# Side-chain replacements in a minibinder against GpsB

The target was the cell division regulator GpsB from Bacillota.

Target sequence: MKLQLTSKDILNKEFSKDVKGYSANEVDSFLDKVLHDYRMIDGVVKGLESQLIELKKQNQTLRLEISKKDAELSGNHNQFLANPDIVHLDNLDLLKKISKYEKKLYQMGVDPSKIK

Starting binder sequence: SSDEIEEIERQLEEFREMLAEIVMAAFKQFKRIFRELPSDDDDDDEDEEMIPRLRRIIQMFEEDIEENMEEM

Here is the predicted structure of the unmutated complex.
Amino acid sequence: MKLQLTSKDILNKEFSKDVKGYSANEVDSFLDKVLHDYRMIDGVVKGLESQLIELKKQNQTLRLEISKKDAELSGNHNQFLANPDIVHLDNLDLLKKISKYEKKLYQMGVDPSKIK
Amino acid sequence: SSDEIEEIERQLEEFREMLAEIVMAAFKQFKRIFRELPSDDDDDDEDEEMIPRLRRIIQMFEEDIEENMEEM
Repeated sequence: MKLQLTSKDILNKEFSKDVKGYSANEVDSFLDKVLHDYRMIDGVVKGLESQLIELKKQNQTLRLEISKKDAELSGNHNQFLANPDIVHLDNLDLLKKISKYEKKLYQMGVDPSKIK
Repeated sequence: SSDEIEEIERQLEEFREMLAEIVMAAFKQFKRIFRELPSDDDDDDEDEEMIPRLRRIIQMFEEDIEENMEEM
């Protein structure tokens, strides 16, 4: 896995400014690198998620076999918890959405190391 | 097999943290860029492509973050 940027590189990136603002070419080049690194890491995460799903299926199969033997011995039953809801968020202004997800990421224990 | 699950969960947490760090750093820069861009319209030959691209990337990050949080 070859990443082009670190989080420090992203936070510290400075763009050349014209009288009209940032150089579009520099911003686009920066976005290409951020996207590349994001997709590389996201690919690793998704691969690990697939492995985890497979291992959990195997574990669940083994647990069902154990429960079958326990039922043969004593007649037991278990409850399970199932409450996965997908909450659909309203379409909001992009800046509002960014702030919302920054708060969520911070609550997950992610700290942006350097913020100007 | 329980040890394998714990190892993968540890790696997954590590890579999710890396991903979240990159997304947070990127959002911070995107906010800075948005605040310094002309507000949408006037002189937008090359800005016309940059601003929509920024919006699509932000939406992509938002969807992936929401999906990962819901999947847990």

All structures and binding effects described here were predicted by computation, not measured in a laboratory.

## The two binder helices

In the R16P+F27L+E62D variant, the predicted interaction with the target was weakened relative to the starting design, which remained the running best. Binder Arg16, in the first helix, had lain against target Val45 and formed a salt bridge with target Glu49, while the other two positions had no steady contact. The variant could not be placed reliably, but proline cannot form that bridge and may have distorted the helix.

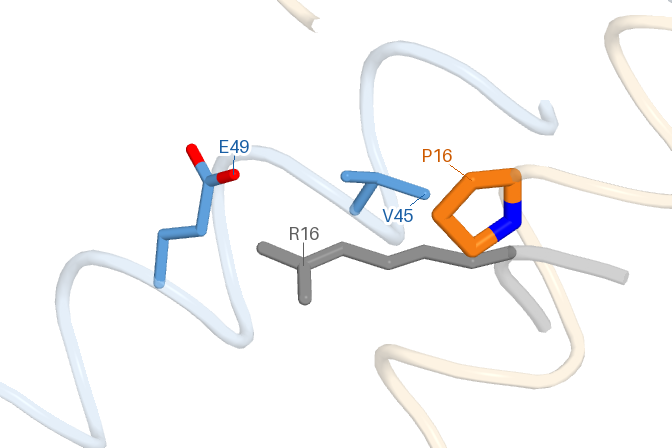
R16P beside target Val45 and Glu49, with the old side chain gray, the new one orange and target residues blue. Dashes in these pictures mark polar contacts in a single prediction; the text counts only contacts that most of the models share.

The M50V+M60N form of the binder was predicted to grip the target less tightly. On the second helix, Met50 had touched target Ala24 and Val27, and Met60 target Leu35 and Tyr38. No dependable model of the complex emerged to show which replacement mattered.

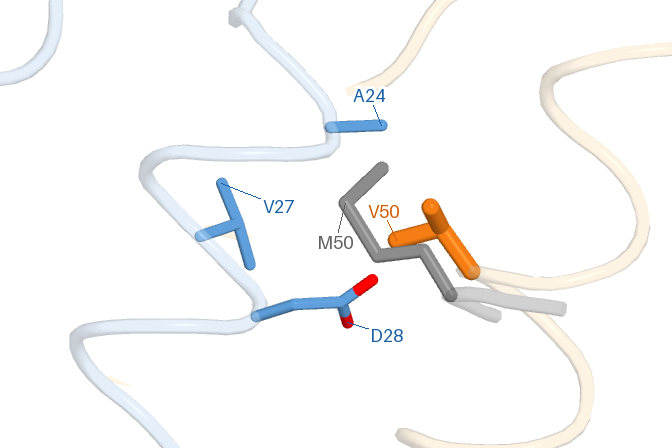
M50V overlaid on the earlier pose, near target Ala24, Val27 and Asp28.

I22V+R53H was expected to weaken the complex. Binder Ile22 had contacted target Ile10 and Ile41, while binder Arg53 had formed salt bridges with target Asp28 and Asp32. The new arrangement was uncertain, but valine offers less nonpolar surface, and the shorter, mostly neutral histidine probably suited the aspartates poorly.

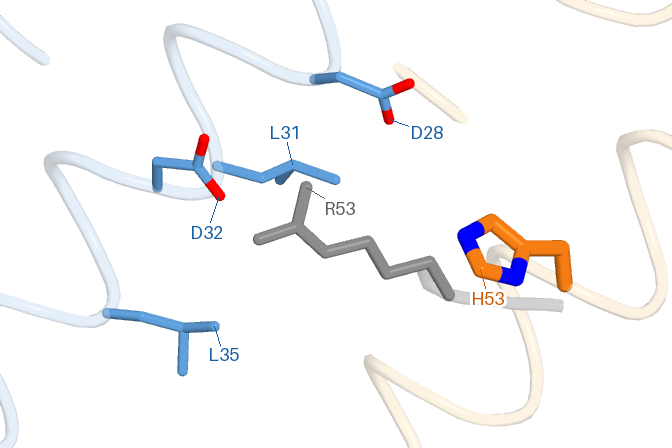
R53H overlaid on the earlier pose, near target Asp28, Leu31 and Asp32.

The computed effect of L12M+R53L on binding was strongly negative. Binder Leu12 had sat among target Val45, Leu48 and Glu49. No reliable pose was found, although leucine's inability to replace the salt bridges of binder Arg53 offered a plausible cause.

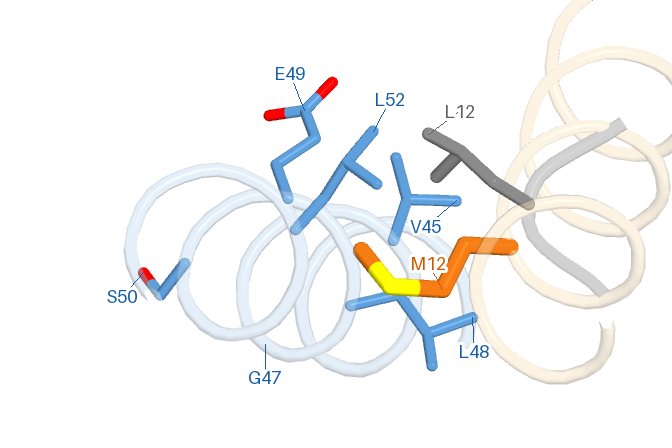
L12M overlaid on the earlier pose, near target Val45, Leu48 and Glu49.

## Along the first helix

Q11E+I22F, when placed in the running best, favorably shifted predicted binding. Binder position 11 only grazed target Leu48 before and after. Phe22 kept the contacts with target Ile10 and Ile41 and also reached target Val34, Asp37 and Tyr38, suggesting that the ring filled this largely nonpolar site more completely. Elsewhere, binder Asp64 gained a salt bridge with target Lys46. Both replacements were carried forward in the new running best.

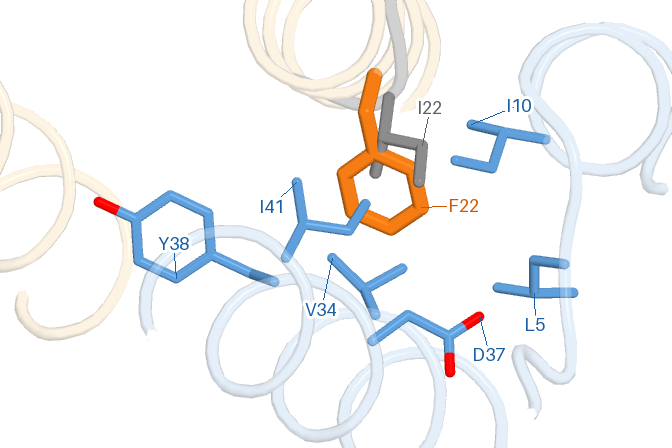
I22F among target Ile10, Val34, Asp37, Tyr38 and Ile41.

In the L12I+R16N variant, the modelled interaction was weakened. Binder Ile12 exchanged contact with target Val45 for Leu52, and binder Asn16 scarcely reached target Val45 and Glu49. The salt bridge from position 16 was lost, which probably contributed, as was the one from binder Asp64.

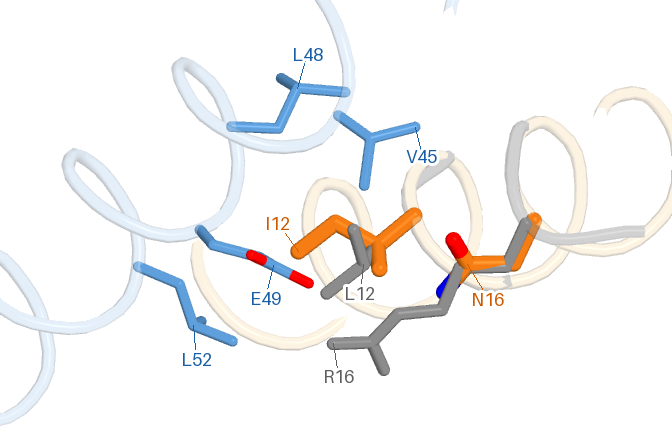
L12I+R16N beside target Val45, Leu48, Glu49 and Leu52.

The R16H+F22K+M72V form was predicted to hold the target far less tightly. Its position on the target was unresolved. Lysine brought a charge to the site that binder Phe22 had filled, and histidine was unlikely to maintain the bridge to target Glu49. Binder Met72 had made no consistent contact.

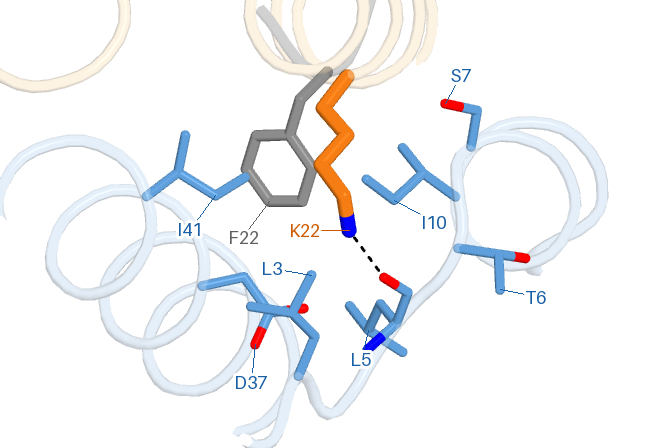
F22K near target Ile10, Asp37 and Ile41.

A25L+Q29A+D64S was expected to leave the strength of the complex about unchanged, and was not retained. Binder Leu25 touched target Ser7, Ile10 and Leu11, as alanine had. Ala29 lost a hydrogen bond to the backbone of target Lys13, and Ser64 lost polar links to target Tyr38 and Lys46. Those links may have mattered little, or been offset by removing a negative charge near target Asp42.

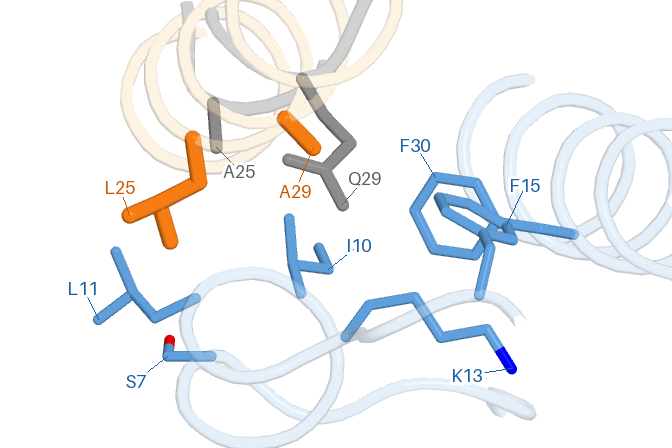
A25L+Q29A near target Ser7, Ile10, Leu11, Lys13 and Phe30.

The predicted effect of E9L+L19G+F22I on binding was negative. Binder Leu9 still met target Leu52 but could not bridge to target Lys56. Gly19 hardly touched target Tyr38 and Ile41, which leucine had covered, and Ile22 retained only target Ile10. Thinner packing at the center of the interface was a likely contributor.

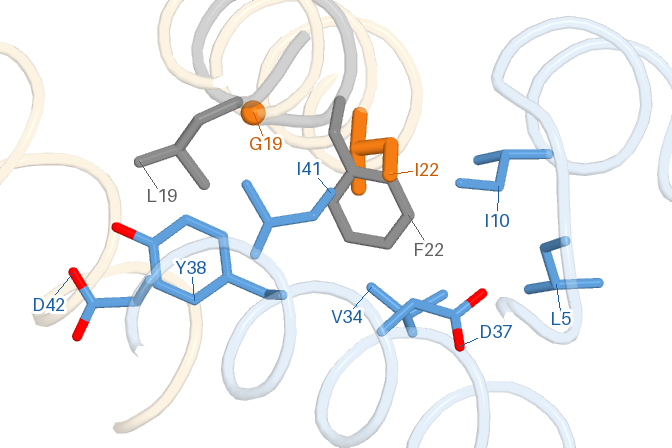
L19G+F22I near target Ile10, Val34, Tyr38 and Ile41.

E4Y+A25T, when placed in the running best, left computed binding roughly where it was, and neither replacement was kept. Binder Tyr4 rested on target Leu55, which glutamate had only brushed, while Thr25 kept target Ile10 and Leu11 but lost Ser7. Small gains and losses may have balanced.

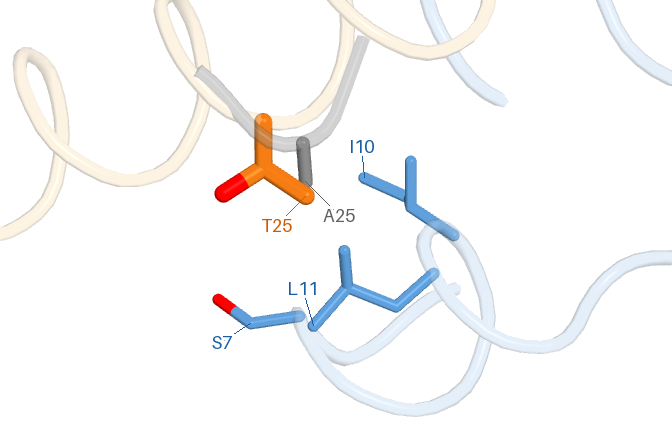
A25T near target Ser7, Ile10 and Leu11, with the old binder overlaid on the new pose.

## The nonpolar center and the acidic patch

In the F22L+M50N+R53H variant, the predicted interaction was greatly weakened. No trustworthy pose resulted. The binder had given up its ring at position 22, a nonpolar partner for target Val27 and the charge facing target Asp28 and Asp32, and any of these could have contributed.

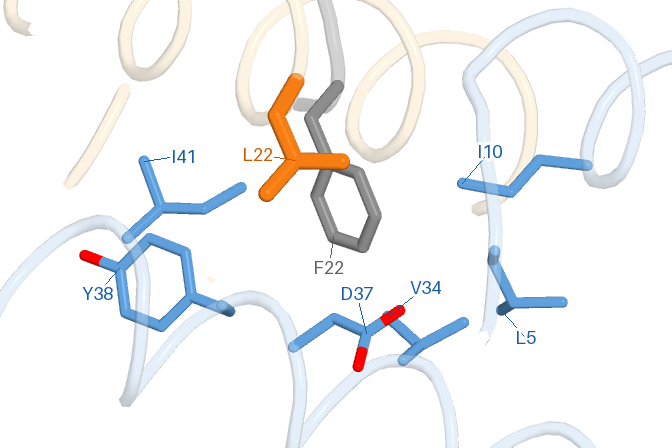
F22L overlaid on the earlier pose, near target Ile10, Val34, Tyr38 and Ile41.

The F15Y+F61L form was modelled as gripping the target less tightly. Binder Tyr15 preserved contacts with target Met1 and Val44 and added Leu48. Leu61, however, lost the contact that phenylalanine had made with target Tyr38, making it the likelier cause, although the added hydroxyl at position 15 could also have carried a cost.

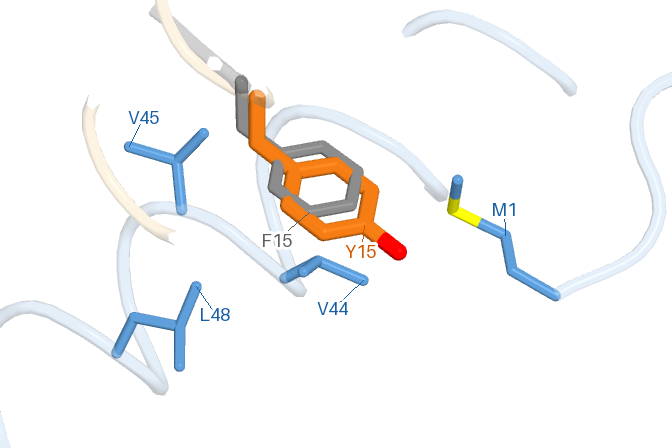
F15Y beside target Met1, Val44, Val45 and Leu48.

E4H+R32K+R53F was expected to weaken the complex severely. Binder Glu4 had been peripheral, and Arg32 had donated a hydrogen bond to the backbone of target Leu11. The variant's contacts could not be established, but an uncharged ring at position 53 was presumably a poor partner for the target's aspartates.

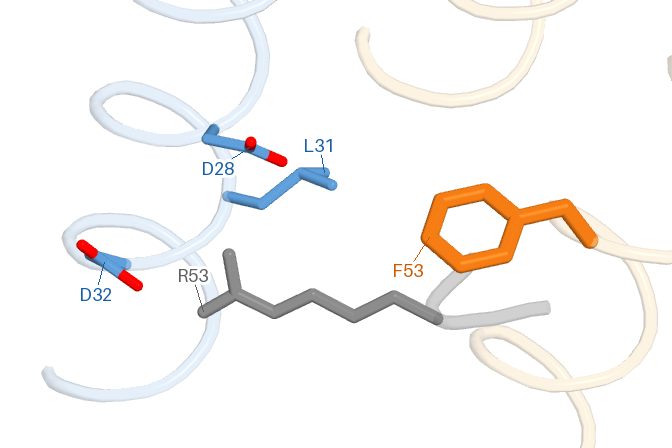
R53F overlaid on the earlier pose, near target Asp28, Leu31 and Asp32.

The modelled effect of F22I+A26V+R53E on binding was strongly negative. The replacements removed the binder's Phe22 ring and enlarged Ala26, which had lightly touched target Ile10 and Val34. Without a reliable pose, repulsion between binder Glu53 and target Asp28 and Asp32 remained a plausible but unconfirmed explanation.

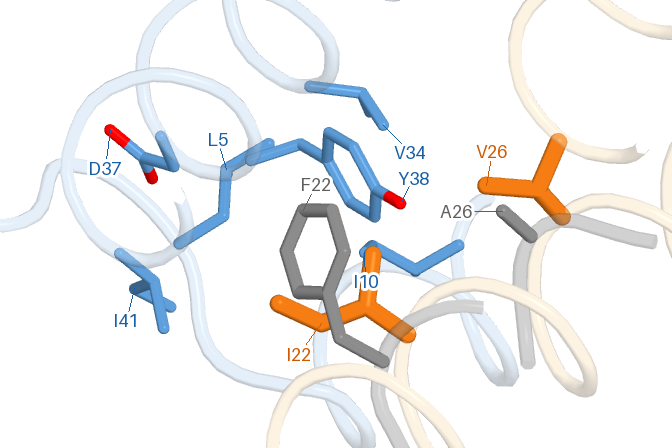
F22I+A26V near target Ile10, Val34, Tyr38 and Ile41.

## Around the binder loop and second helix

E4K+E36N+M60E, when placed in the running best, produced a large favorable shift in predicted binding. Binder Asn36 replaced a salt bridge to target Lys17 with a hydrogen bond, stayed against target Tyr22, and gained a backbone-to-backbone hydrogen bond with that tyrosine. Neighboring binder Leu37 now met target Val27. Lys4 remained marginal at target Leu55, and Glu60 lost methionine's contacts with target Leu35 and Tyr38. Closer seating against the target loop therefore seemed the likeliest explanation, although E36N was not tested alone. All three replacements were carried forward.

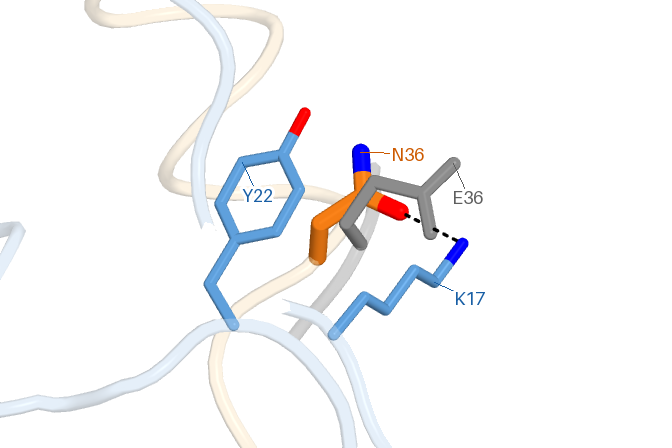
E36N beside target Lys17 and Tyr22.

In the E9F+L37N+R53H variant, the computed interaction was much weakened. The binder shifted, Phe9 lacked the salt bridge to target Lys56, and His53 barely reached target Asp28. Binder Asn37 traded packing against target Val27 for a hydrogen bond to the backbone of target Tyr22, while binder Asn36 lost its backbone pairing there. These losses probably acted together.

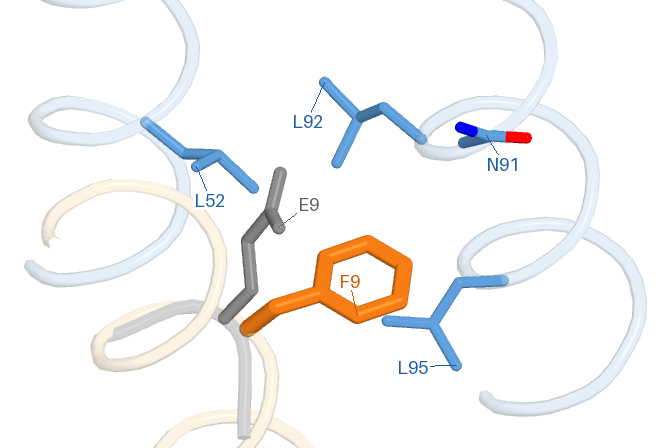
E9F near target Leu52, Asn91, Leu92 and Leu95, with the old binder overlaid on the new pose.

The L19E+D47K+F61G form was predicted to grip the target far less tightly. Binder Leu19 had covered target Tyr38 and Ile41, and Phe61 target Val34, Leu35 and Tyr38, whereas binder Asp47 had no stable partner. The complex could not be modelled with confidence, but introducing a charge and removing a ring probably disrupted the packing around target Tyr38.

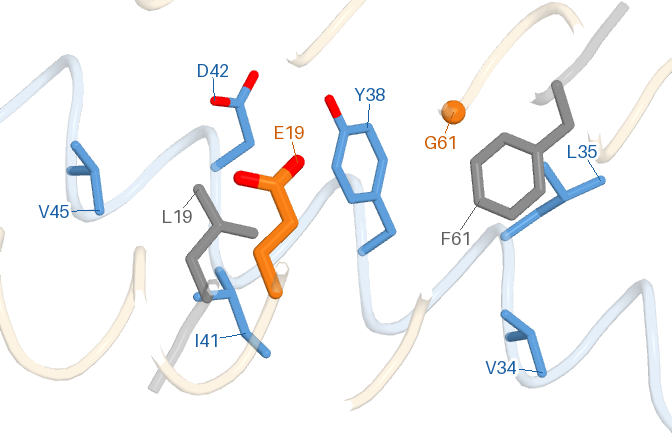
L19E+F61G overlaid on the earlier pose, near target Val34, Leu35, Tyr38 and Ile41.

## The whole interface

The best design overall carried E4K+Q11E+I22F+E36N+M60E. It was predicted to bind far better than the starting design, and its interface was modelled with confidence.

Final binder sequence: SSDKIEEIERELEEFREMLAEFVMAAFKQFKRIFRNLPSDDDDDDEDEEMIPRLRRIIQEFEEDIEENMEEM

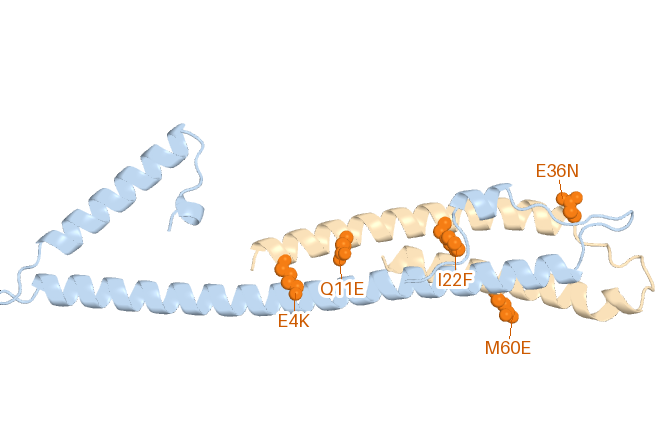
The final complex, with the target pale blue, the binder pale orange and side chains that differ from the start as orange spheres.

Because replacements were always made in groups, the preferences of single positions were inferred. The predictions favored a bulky nonpolar center, with binder Leu19, Phe22 and Phe61 covering the target surface around Ile10, Val34, Tyr38 and Ile41. On either side they favored complementary charges, chiefly binder Arg16 opposite target Glu49 and binder Arg53 opposite target Asp28. Near the loop they favored polar Asn36 against target Lys17 and Tyr22, followed by nonpolar Leu37 against target Val27.

Binder positions 4 and 25 appeared tolerant of varied side chains. The predictions argued against smaller or charged residues in the nonpolar center and against giving up Arg16 or Arg53, since every variant lacking either arginine was expected to bind more weakly.